# Mutating a minibinder against a CREG-like beta-barrel protein

The target is a CREG-like beta-barrel domain-containing protein from Oceanospirillales.

Target sequence: MKKGELECEVRALLASQNLGLLSTYAPEGGDDKAAGFPFGSMVRFVIGQSEENKGMPIVMLSRIAEHSKHIALQNKVSLLVSGNVDTEKDAQQTARLTLLGEMEKLSLDTSPFQQDSEVYFQEFAETREYFQMLDFDFYRLKITKGRYIGGFARAHWLKAEQFA

Starting binder: SDDEKTLVAFGKAYKAGDPKKSKTQLEAEAMQKIMKLYGDDSDKATEKINKLAERHPEYKEFFQNLIILLDIMFN

Here is the predicted structure of the unmutated complex.
Amino acid sequence: MKKGELECEVRALLASQNLGLLSTYAPEGGDDKAAGFPFGSMVRFVIGQSEENKGMPIVMLSRIAEHSKHIALQNKVSLLVSGNVDTEKDAQQTARLTLLGEMEKLSLDTSPFQQDSEVYFQEFAETREYFQMLDFDFYRLKITKGRYIGGFARAHWLKAEQFA
Amino acid sequence: SDDEKTLVAFGKAYKAGDPKKSKTQLEAEAMQKIMKLYGDDSDKATEKINKLAERHPEYKEFFQNLIILLDIMFN
Repeated sequence: MKKGELECEVRALLASQNLGLLSTYAPEGGDDKAAGFPFGSMVRFVIGQSEENKGMPIVMLSRIAEHSKHIALQNKVSLLVSGNVDTEKDAQQTARLTLLGEMEKLSLDTSPFQQDSEVYFQEFAETREYFQMLDFDFYRLKITKGRYIGGFARAHWLKAEQFA
Repeated sequence: SDDEKTLVAFGKAYKAGDPKKSKTQLEAEAMQKIMKLYGDDSDKATEKINKLAERHPEYKEFFQNLIILLDIMFN
């Protein structure tokens, strides 16, 4: 009961949100201005619907963005997804989920790419032409684990298989 | 400059409507031009677009949308 209820809450949070805080890391010793520090950026996402990517966040990232340069060097990331903040309540009551995993580029002209990019374009229609005309790639977040906080005293670790 | 005139012409086409190109296509084409001119310097690109928006308030919506797209591409 508690376990099935947890997965439902997590899926509901992910289904209700389209914006997350992506944390990336460029290793020390490179030319990146953020080298040696975690780097935060706001990214839009959808949840993959293809058999291969079901339950995984799908993002469209510009090739020239800082986070894309970091991912090319090492692709372990986090994605923080928060529910809507109720300004009449303590902000720590807001449901939130940190997804930990690896950003993996979707291969062009494959069935998963075609299915999951279409989910993204249906949510963000203008991005279809941006993808066609500018330098963007699609990625999946291959989830390793998650940390869900549903409110005070409601913190849980989730395994990868609980997101599929 | 000729580069500025080109960007303003995109703004004019955007506002008037173009029978062959959507507003999103005009944004993307203008962004291709901006990337060619300023490619690795988002601060310079932002400064230039803001100055054009000030000089051409009639095309403000177009230039504001270019800033949003520039932000998506660099950040």

All structures and binding outcomes here are computed predictions, not measurements.

## 1. S22F/E27D/E29K/L69N

The binder's Ser22 and Glu27 hydrogen-bond to the target's Glu129 and Tyr130, respectively. Its Glu29 lies against target Met133, and its Leu69 against Tyr130 and Leu134.

Predicted binding is greatly reduced, and no reliable complex emerges. Putting polar asparagine against a nonpolar surface is one plausible cause, but the four mutations cannot be separated.

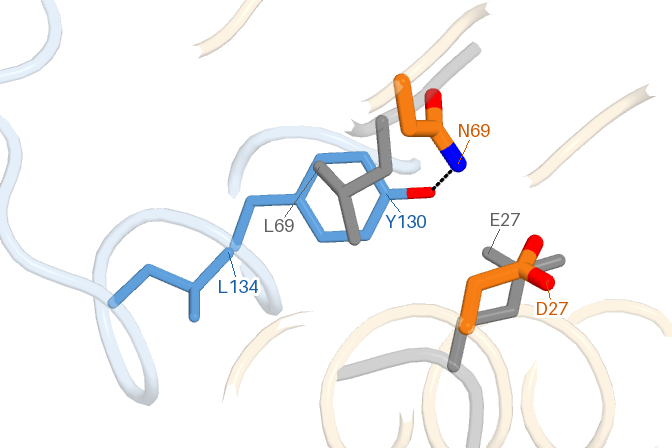
L69N and E27D near Tyr130 and Leu134, with old side chains in gray, new ones in orange and target residues in blue. Here and below, any dashes link polar atoms that lie close in one sampled model; only those that persist from model to model count as bonds in the text.

## 2. Q25M/I34L

Gln25, in the binder's second helix, touches target Glu129 and Met133, and its backbone hydrogen-bonds to Glu129. Binder Ile34 has no lasting target contact.

This mutant is superior by the score and becomes the best design so far. Met25 keeps the same contacts, while Leu34 stays off the interface. A nonpolar side chain may suit Met133 better than an amide does, although Leu34 could contribute indirectly.

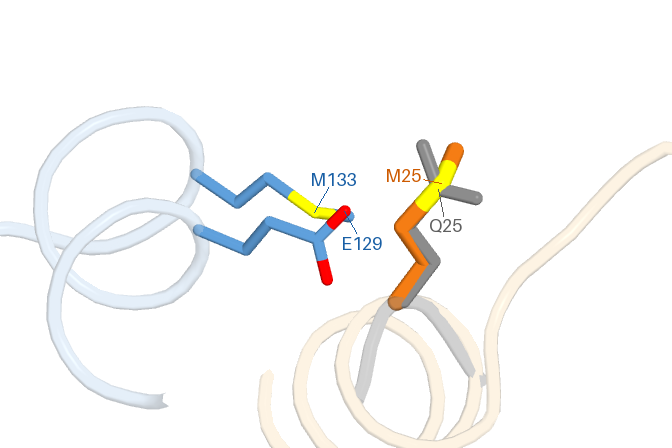
Q25M beside target Glu129 and Met133.

## 3. E29Y/D40L

Binder Glu29 rests on target Met133, and Asp40, in a binder loop, grazes target Lys69.

Predicted binding is essentially unchanged, so neither mutation is kept. Tyr29 still meets Met133, Leu40 reaches target Ile64, and the binder's terminal Asn75 gains a backbone hydrogen bond with target Glu66. Extra contacts evidently need not improve a design.

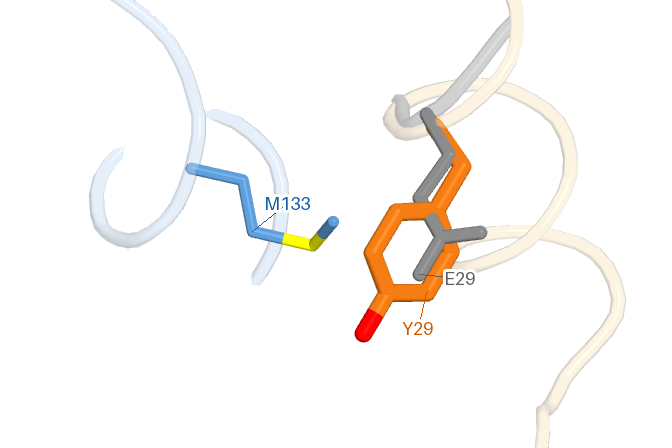
E29Y next to target Met133.

## 4. S22M/M73A

Binder Ser22 hydrogen-bonds to target Glu129. Met73, in the binder's fourth helix, lies against target Leu134 and Phe136 and bonds through its backbone to Ser62.

The result is a large predicted loss, with no dependable binding pose. Alanine removes most of a hydrophobic side chain and methionine lacks serine's hydroxyl, so either mutation could be responsible.

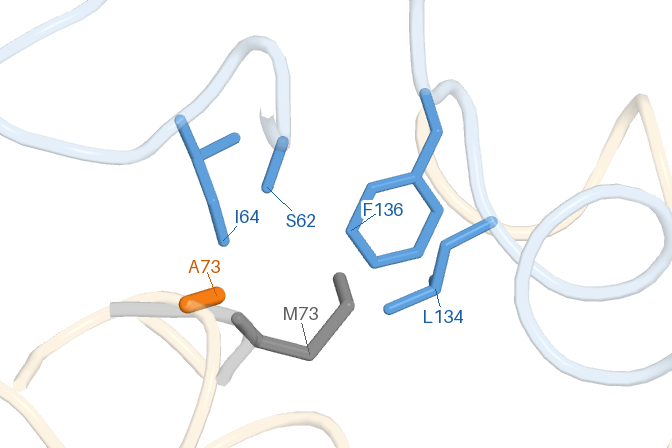
M73A among target Ser62, Ile64, Leu134 and Phe136.

## 5. L69M/F74E

Both positions lie in the binder's fourth helix, where Leu69 contacts target Tyr130 and Leu134, and Phe74 covers Ile64.

The mutant ranks far worse and cannot be placed on the target with confidence. A charged glutamate is probably a poor partner for Ile64, though exchanging branched leucine for methionine may also matter.

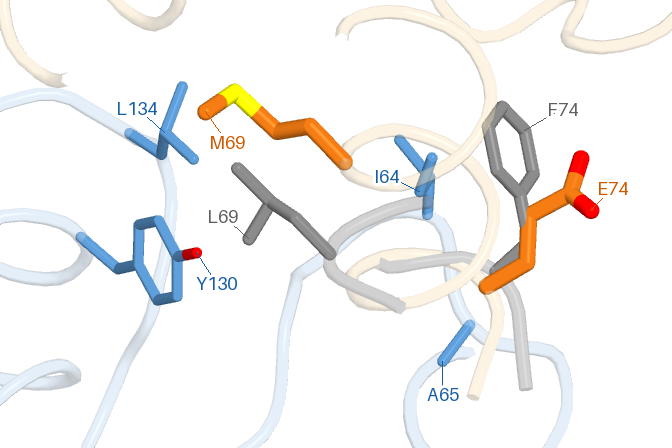
L69M and F74E with target Ile64, Ala65, Tyr130 and Leu134.

## 6. E29Q/M35I

From the binder's second helix, Glu29 touches target Met133 and Met35 touches Ile64.

The modelled interaction is about as strong as before, and the mutant is set aside. Both new residues keep those partners. Binder Met73 adds contact with target Ser62, while Met25 loses its backbone bond to Glu129. The negative charge at position 29 appears dispensable.

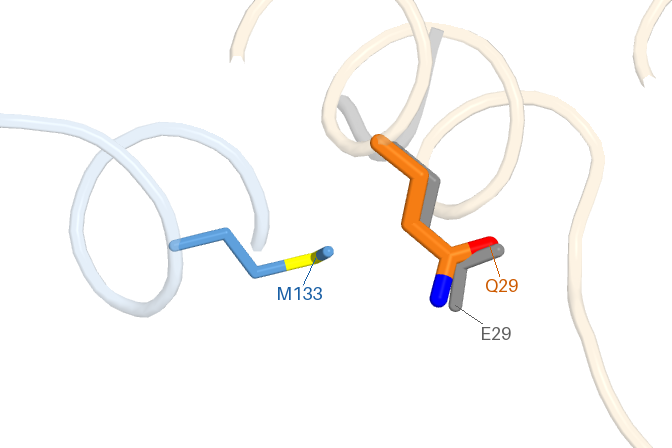
E29Q alongside target Met133.

## 7. A28T/I72L

The binder's small Ala28 sits against target Met133 and Leu134, and its Ile72 against Phe136.

This pair is far inferior by the score. Thr28 additionally touches target Glu129 and Tyr130, Leu72 reaches Tyr130, and binder Asn75 engages Met42, Glu66 and His67. However, binder Ser22 and Met25 lose their hydrogen bonds to Glu129, and Met25 leaves Met133. The bulkier threonine may push the start of the second helix away, although Leu72 cannot be cleared of a role.

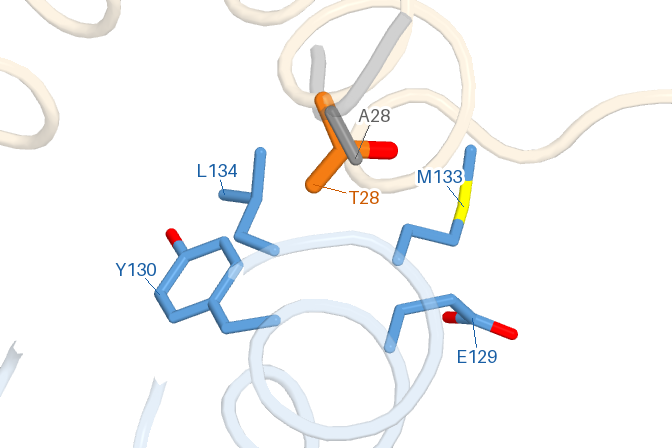
A28T amid target Glu129, Tyr130, Met133 and Leu134.

## 8. M25L/M73Q

Binder Met25 contacts target Glu129 and Met133, while Met73 contacts Leu134 and Phe136. Their backbones bond to Glu129 and Ser62, respectively.

The modelled interaction gets much weaker. Gln73 retains its partners, and Leu25 gives up only the packing against Glu129, but binder Glu29 and Met35 come away from target Met133 and Ile64. Glutamine has roughly methionine's reach, yet its amide is probably costly to bury beside leucine and phenylalanine.

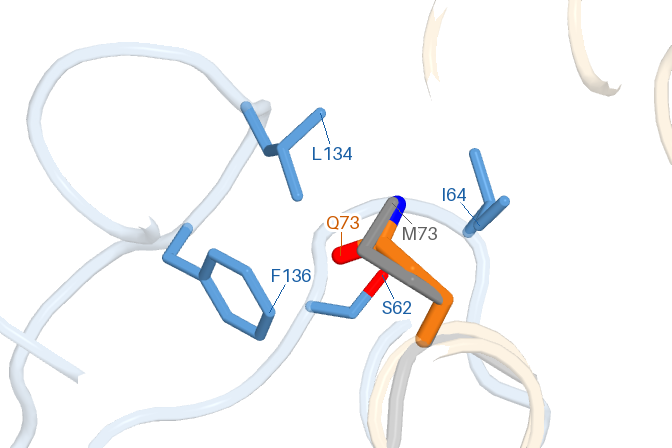
M73Q with target Ser62, Ile64, Leu134 and Phe136.

## 9. E27K/Q32K/M35V/M73S

Binder Glu27 hydrogen-bonds to target Tyr130, and Gln32 to the backbone of Met133. Binder Met35 meets Ile64, while Met73 meets Leu134 and Phe136.

Predicted binding is reduced. Lys27 keeps the Tyr130 bond and forms a salt bridge with target Glu126, and Lys32 trades its hydrogen bond for contact with Leu134. Val35 scarcely reaches Ile64. Ser73 makes backbone bonds to target Ser62 and Ala65 but leaves Leu134 and Phe136. The new polar contacts seem not to repay the lost packing.

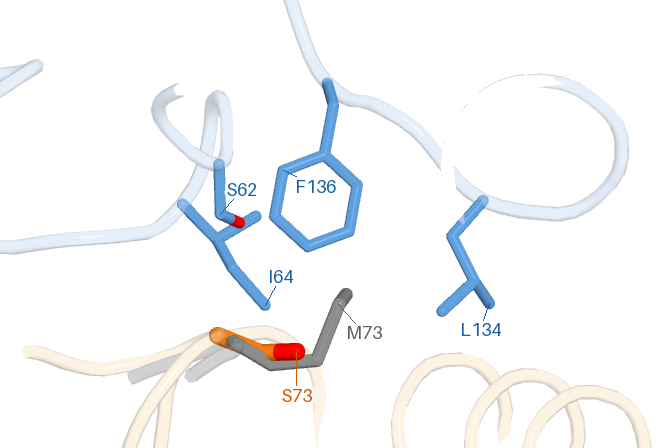
M73S near target Ser62, Ile64, Leu134 and Phe136.

## 10. L69I/I72Q

About a helical turn apart, binder Leu69 contacts target Tyr130 and Leu134, and Ile72 contacts Phe136.

The design ranks much worse. Ile69 holds only Tyr130, Gln72 merely brushes target Arg44, Ser62, Tyr130 and Phe136, and binder Met35 loses Ile64. Moving the branch point of one side chain and making the other polar probably loosens the fit to this hydrophobic patch.

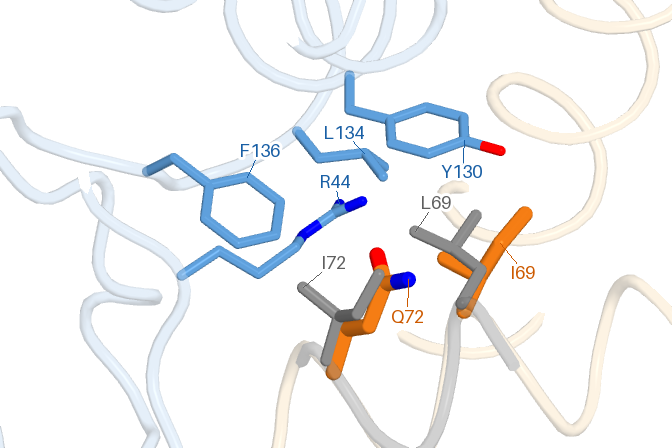
I72Q and L69I facing target Arg44, Tyr130, Leu134 and Phe136.

## 11. A28G/L69M

Binder Ala28 and Leu69 share target Leu134, with Ala28 also touching Met133 and Leu69 also touching Tyr130.

A large predicted loss follows. Gly28 hardly reaches either partner, Met69 keeps only Tyr130, and binder Met25 loses Met133 and its bond to Glu129. Both mutations uncover Leu134, and glycine may also destabilize the helix. Together with the threonine mutant, this suggests a narrow size preference at position 28.

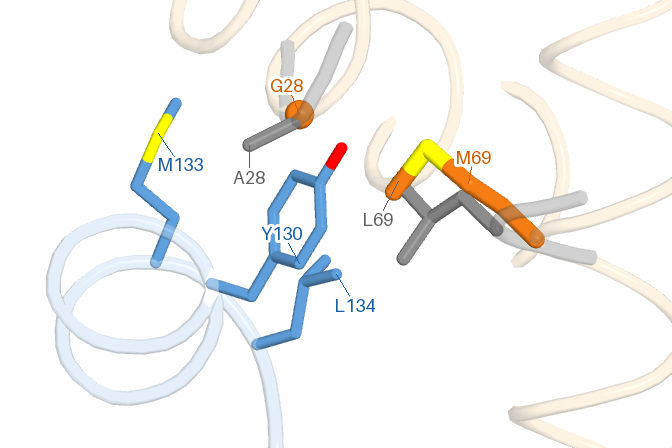
A28G and L69M around target Tyr130, Met133 and Leu134.

## 12. Q32E/M35F/L69E/F74L

Binder Gln32 bonds to the backbone of target Met133. Binder Met35 and Phe74 both touch Ile64, and Leu69 touches Tyr130 and Leu134.

Predicted binding is sharply reduced, leaving no trustworthy pose. Burying a charge at position 69 is a likely cause. Glu32 also lacks the amide that can donate a hydrogen bond to a backbone carbonyl.

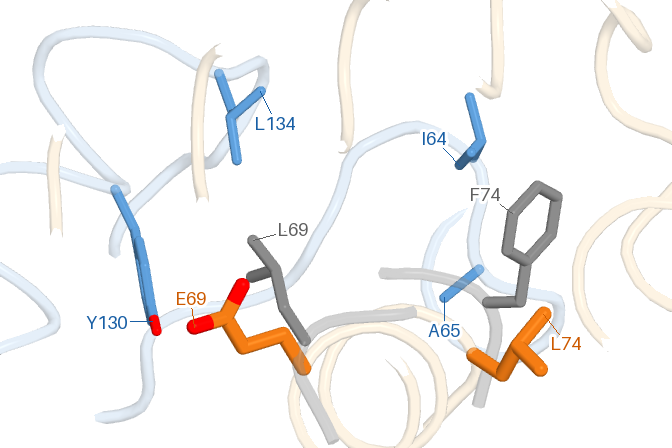
L69E and F74L laid onto the earlier design's pose, with target Ile64, Ala65, Tyr130 and Leu134.

## 13. E27L/M73L

Binder Glu27 hydrogen-bonds to target Tyr130, while Met73 lies on Leu134 and Phe136 with its backbone bonded to Ser62.

The mutant ranks about level with the best design so far and is not adopted. Leu27 only grazes Tyr130, but Leu73 preserves methionine's contacts, packs against Ser62 and adds a backbone bond with target Ala65. Binder Ala28 gains Tyr130, and Asn75 bonds to Met42 and Glu66. Position 73 seems to accept another sizeable aliphatic residue, and the Glu27 bond appears replaceable in this setting.

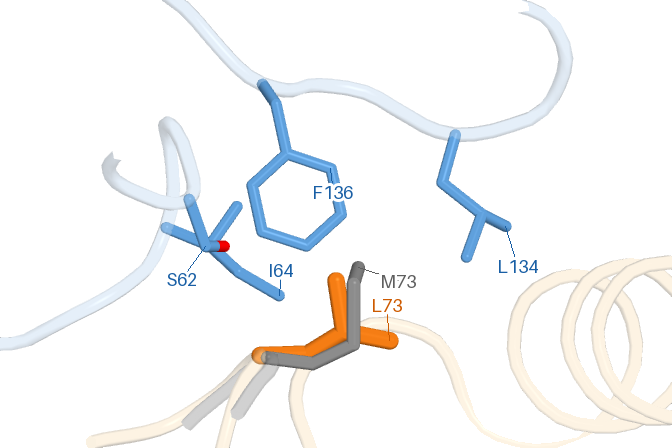
M73L beside target Ser62, Ile64, Leu134 and Phe136.

## 14. M25K/E27F/M73H/F74Q

Binder Met25 contacts target Glu129 and Met133, and Glu27 bonds to Tyr130. Binder Met73 covers Leu134 and Phe136, and Phe74 covers Ile64.

By the score, this mutant is greatly inferior. Lys25 keeps only Met133, Phe27 skims Tyr130, and Gln74 stays on Ile64. His73 gains Ile64 and a hydrogen bond to target Asp135 but loses Leu134. Binder Ala28, Glu29 and Met35 also lose their respective contacts with Leu134, Met133 and Ile64. Polar side chains probably suit this nonpolar surface poorly, even when they find a bonding partner.

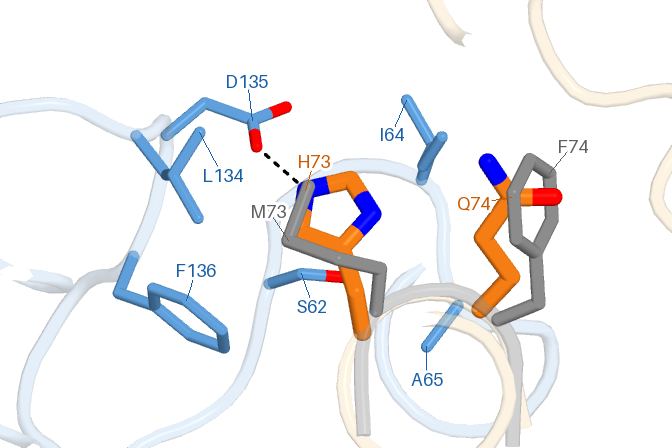
M73H and F74Q with target Ser62, Ile64, Ala65, Leu134, Asp135 and Phe136.

## 15. D40N/I72M

The binder's loop residue Asp40 lightly touches target Lys69, and its Ile72 rests on Phe136.

Here the modelled interaction gets stronger, and both mutations are carried forward. Asn40 has no persistent target contact, whereas Met72 spans Tyr130 and Phe136. Flexible, sulfur-containing methionine often fits well against aromatic rings, making it the likelier contributor. Leu72 reached both rings in a mutant that fared poorly, so touching them is no guarantee of a gain.

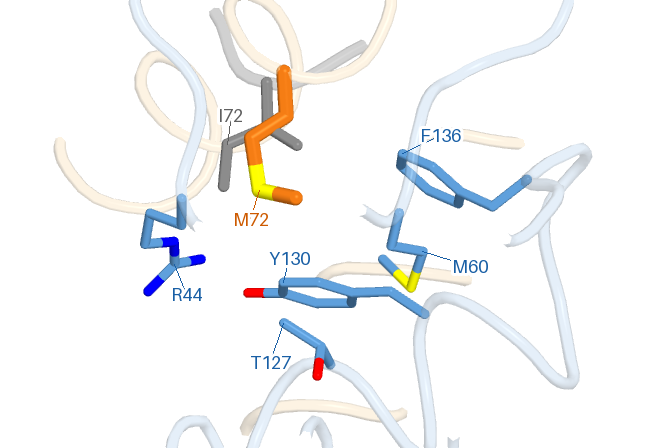
I72M among target Arg44, Met60, Thr127, Tyr130 and Phe136.

## 16. T24G/E29L/T46S/D71G

Binder Thr24 lies against target Glu126 and Glu129, and Glu29 against Met133. Binder Thr46 and Asp71 make no regular contact with the target.

Predicted binding is improved, making this the best design so far. Gly24 only skims the target, Leu29 stays on Met133, and Ser46 and Gly71 remain off the interface. Binder Glu27 now packs against Tyr130, Leu69 reaches Phe136, and Asn75 bonds to the Met42 backbone, while Met25 and Met73 give up packing against Glu129 and Leu134, respectively.

Removing bulk at position 24 may let the helices settle differently. Leucine is a natural partner for Met133, but tyrosine and glutamine brought no gain there, and no single mutation can take the credit.

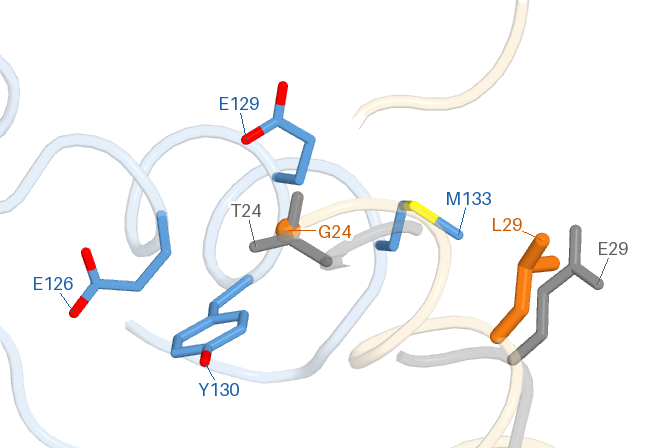
T24G and E29L near target Glu126, Glu129, Tyr130 and Met133.

## 17. L69M/F74Y

Binder Leu69 now touches target Tyr130, Leu134 and Phe136, and Phe74 touches Ile64.

The outcome is a large predicted loss. Met69 retains only Tyr130, and although Tyr74 stays on Ile64, binder Met73 loses that contact. Leucine's forked end seems to fill its site in a way methionine does not, though the added hydroxyl at position 74 may contribute.

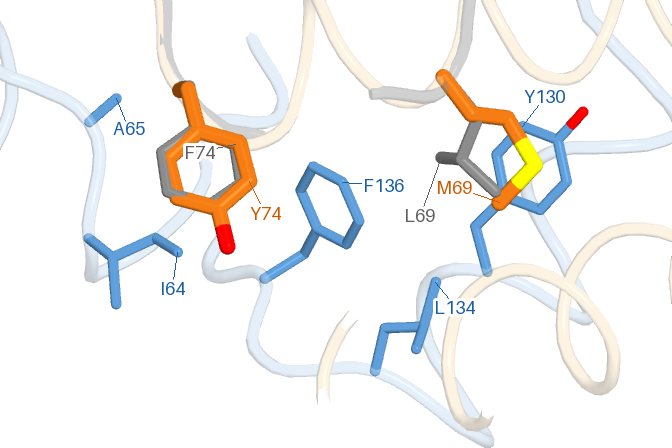
L69M and F74Y against target Ile64, Ala65, Tyr130, Leu134 and Phe136.

## 18. E27A/L29I/M31L/L69M

Binder Glu27 bonds to and packs against target Tyr130. Binder Leu29 meets Met133, Met31 meets Leu134, and Leu69 meets Tyr130, Leu134 and Phe136.

This combination ranks far worse. Ile29 holds Met133, but Ala27 and Leu31 lose steady contact, and Met69 again keeps only Tyr130. Binder Ala28 also leaves Leu134, although Gln32 moves onto it. Thinner packing around Leu134 and Tyr130 is the probable cost.

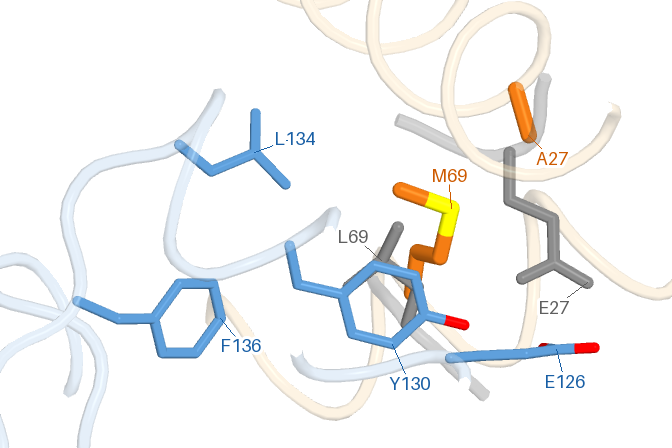
L69M and E27A with target Glu126, Tyr130, Leu134 and Phe136.

## 19. M25S/E27A/L69N/F74M

Binder Met25 touches target Met133, Glu27 engages Tyr130, and Phe74 covers Ile64. Binder Leu69 sits among Tyr130, Leu134 and Phe136.

The modelled interaction becomes far weaker, and no credible complex is found. Asn69 is a suspect, as in the first mutant, but the other mutations also alter or remove contacting side chains.

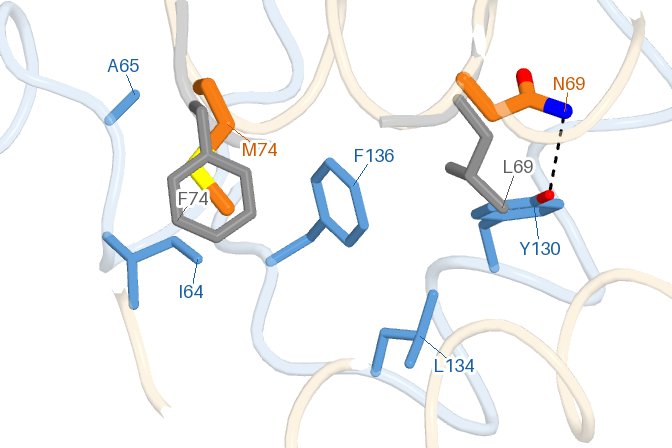
L69N and F74M near target Ile64, Ala65, Tyr130, Leu134 and Phe136.

## What this target wants from a binder

The best design overall is mutant 16, which carries T24G/Q25M/E29L/I34L/D40N/T46S/D71G/I72M. It ranks far better than the starting binder, and its interface is predicted with confidence.

Final binder: SDDEKTLVAFGKAYKAGDPKKSKGMLEALAMQKLMKLYGNDSDKASEKINKLAERHPEYKEFFQNLIILLGMMFN

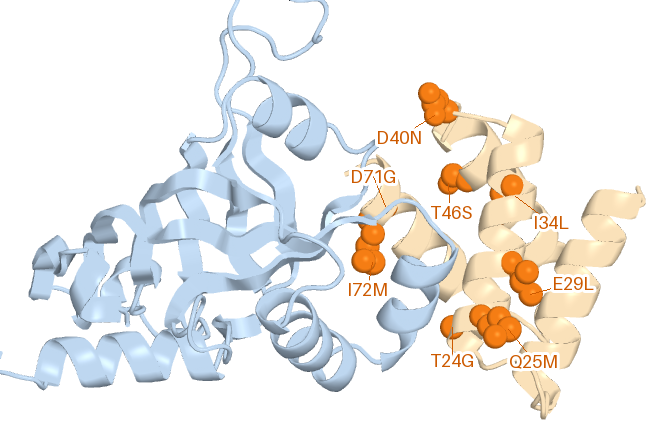
The final complex, with the target in pale blue, the binder in pale orange and side chains that differ from the start as orange spheres.

The predictions favor close nonpolar packing on the target's Tyr130, Met133, Leu134, Phe136 and Ile64. In the binder's fourth helix, that means leucine at 69, methionine at 72, methionine or leucine at 73, and phenylalanine at 74. Every mutant that replaces Leu69 or Phe74 ranks far worse, although each carries other mutations too.

In the second helix, the favored arrangement has a small alanine at 28, methionine at 25 and leucine at 29 on target Met133, and methionine at 31 on Leu134. Position 29 appears comparatively tolerant. Hydrogen bonds complete the modelled interface, linking binder Ser22 to target Glu129, Glu27 to Tyr130, Gln32 to Met133, Met73 to Ser62 and Ala65, and Asn75 to Met42 and Glu66.

The predictions disfavor polar or charged residues at binder positions 69 and 72 to 74, a short side chain at 73, and either threonine or glycine at 28. Even methionine or isoleucine looks a poor substitute for Leu69, and an added salt bridge or hydrogen bond does not appear to make up for lost hydrophobic fit.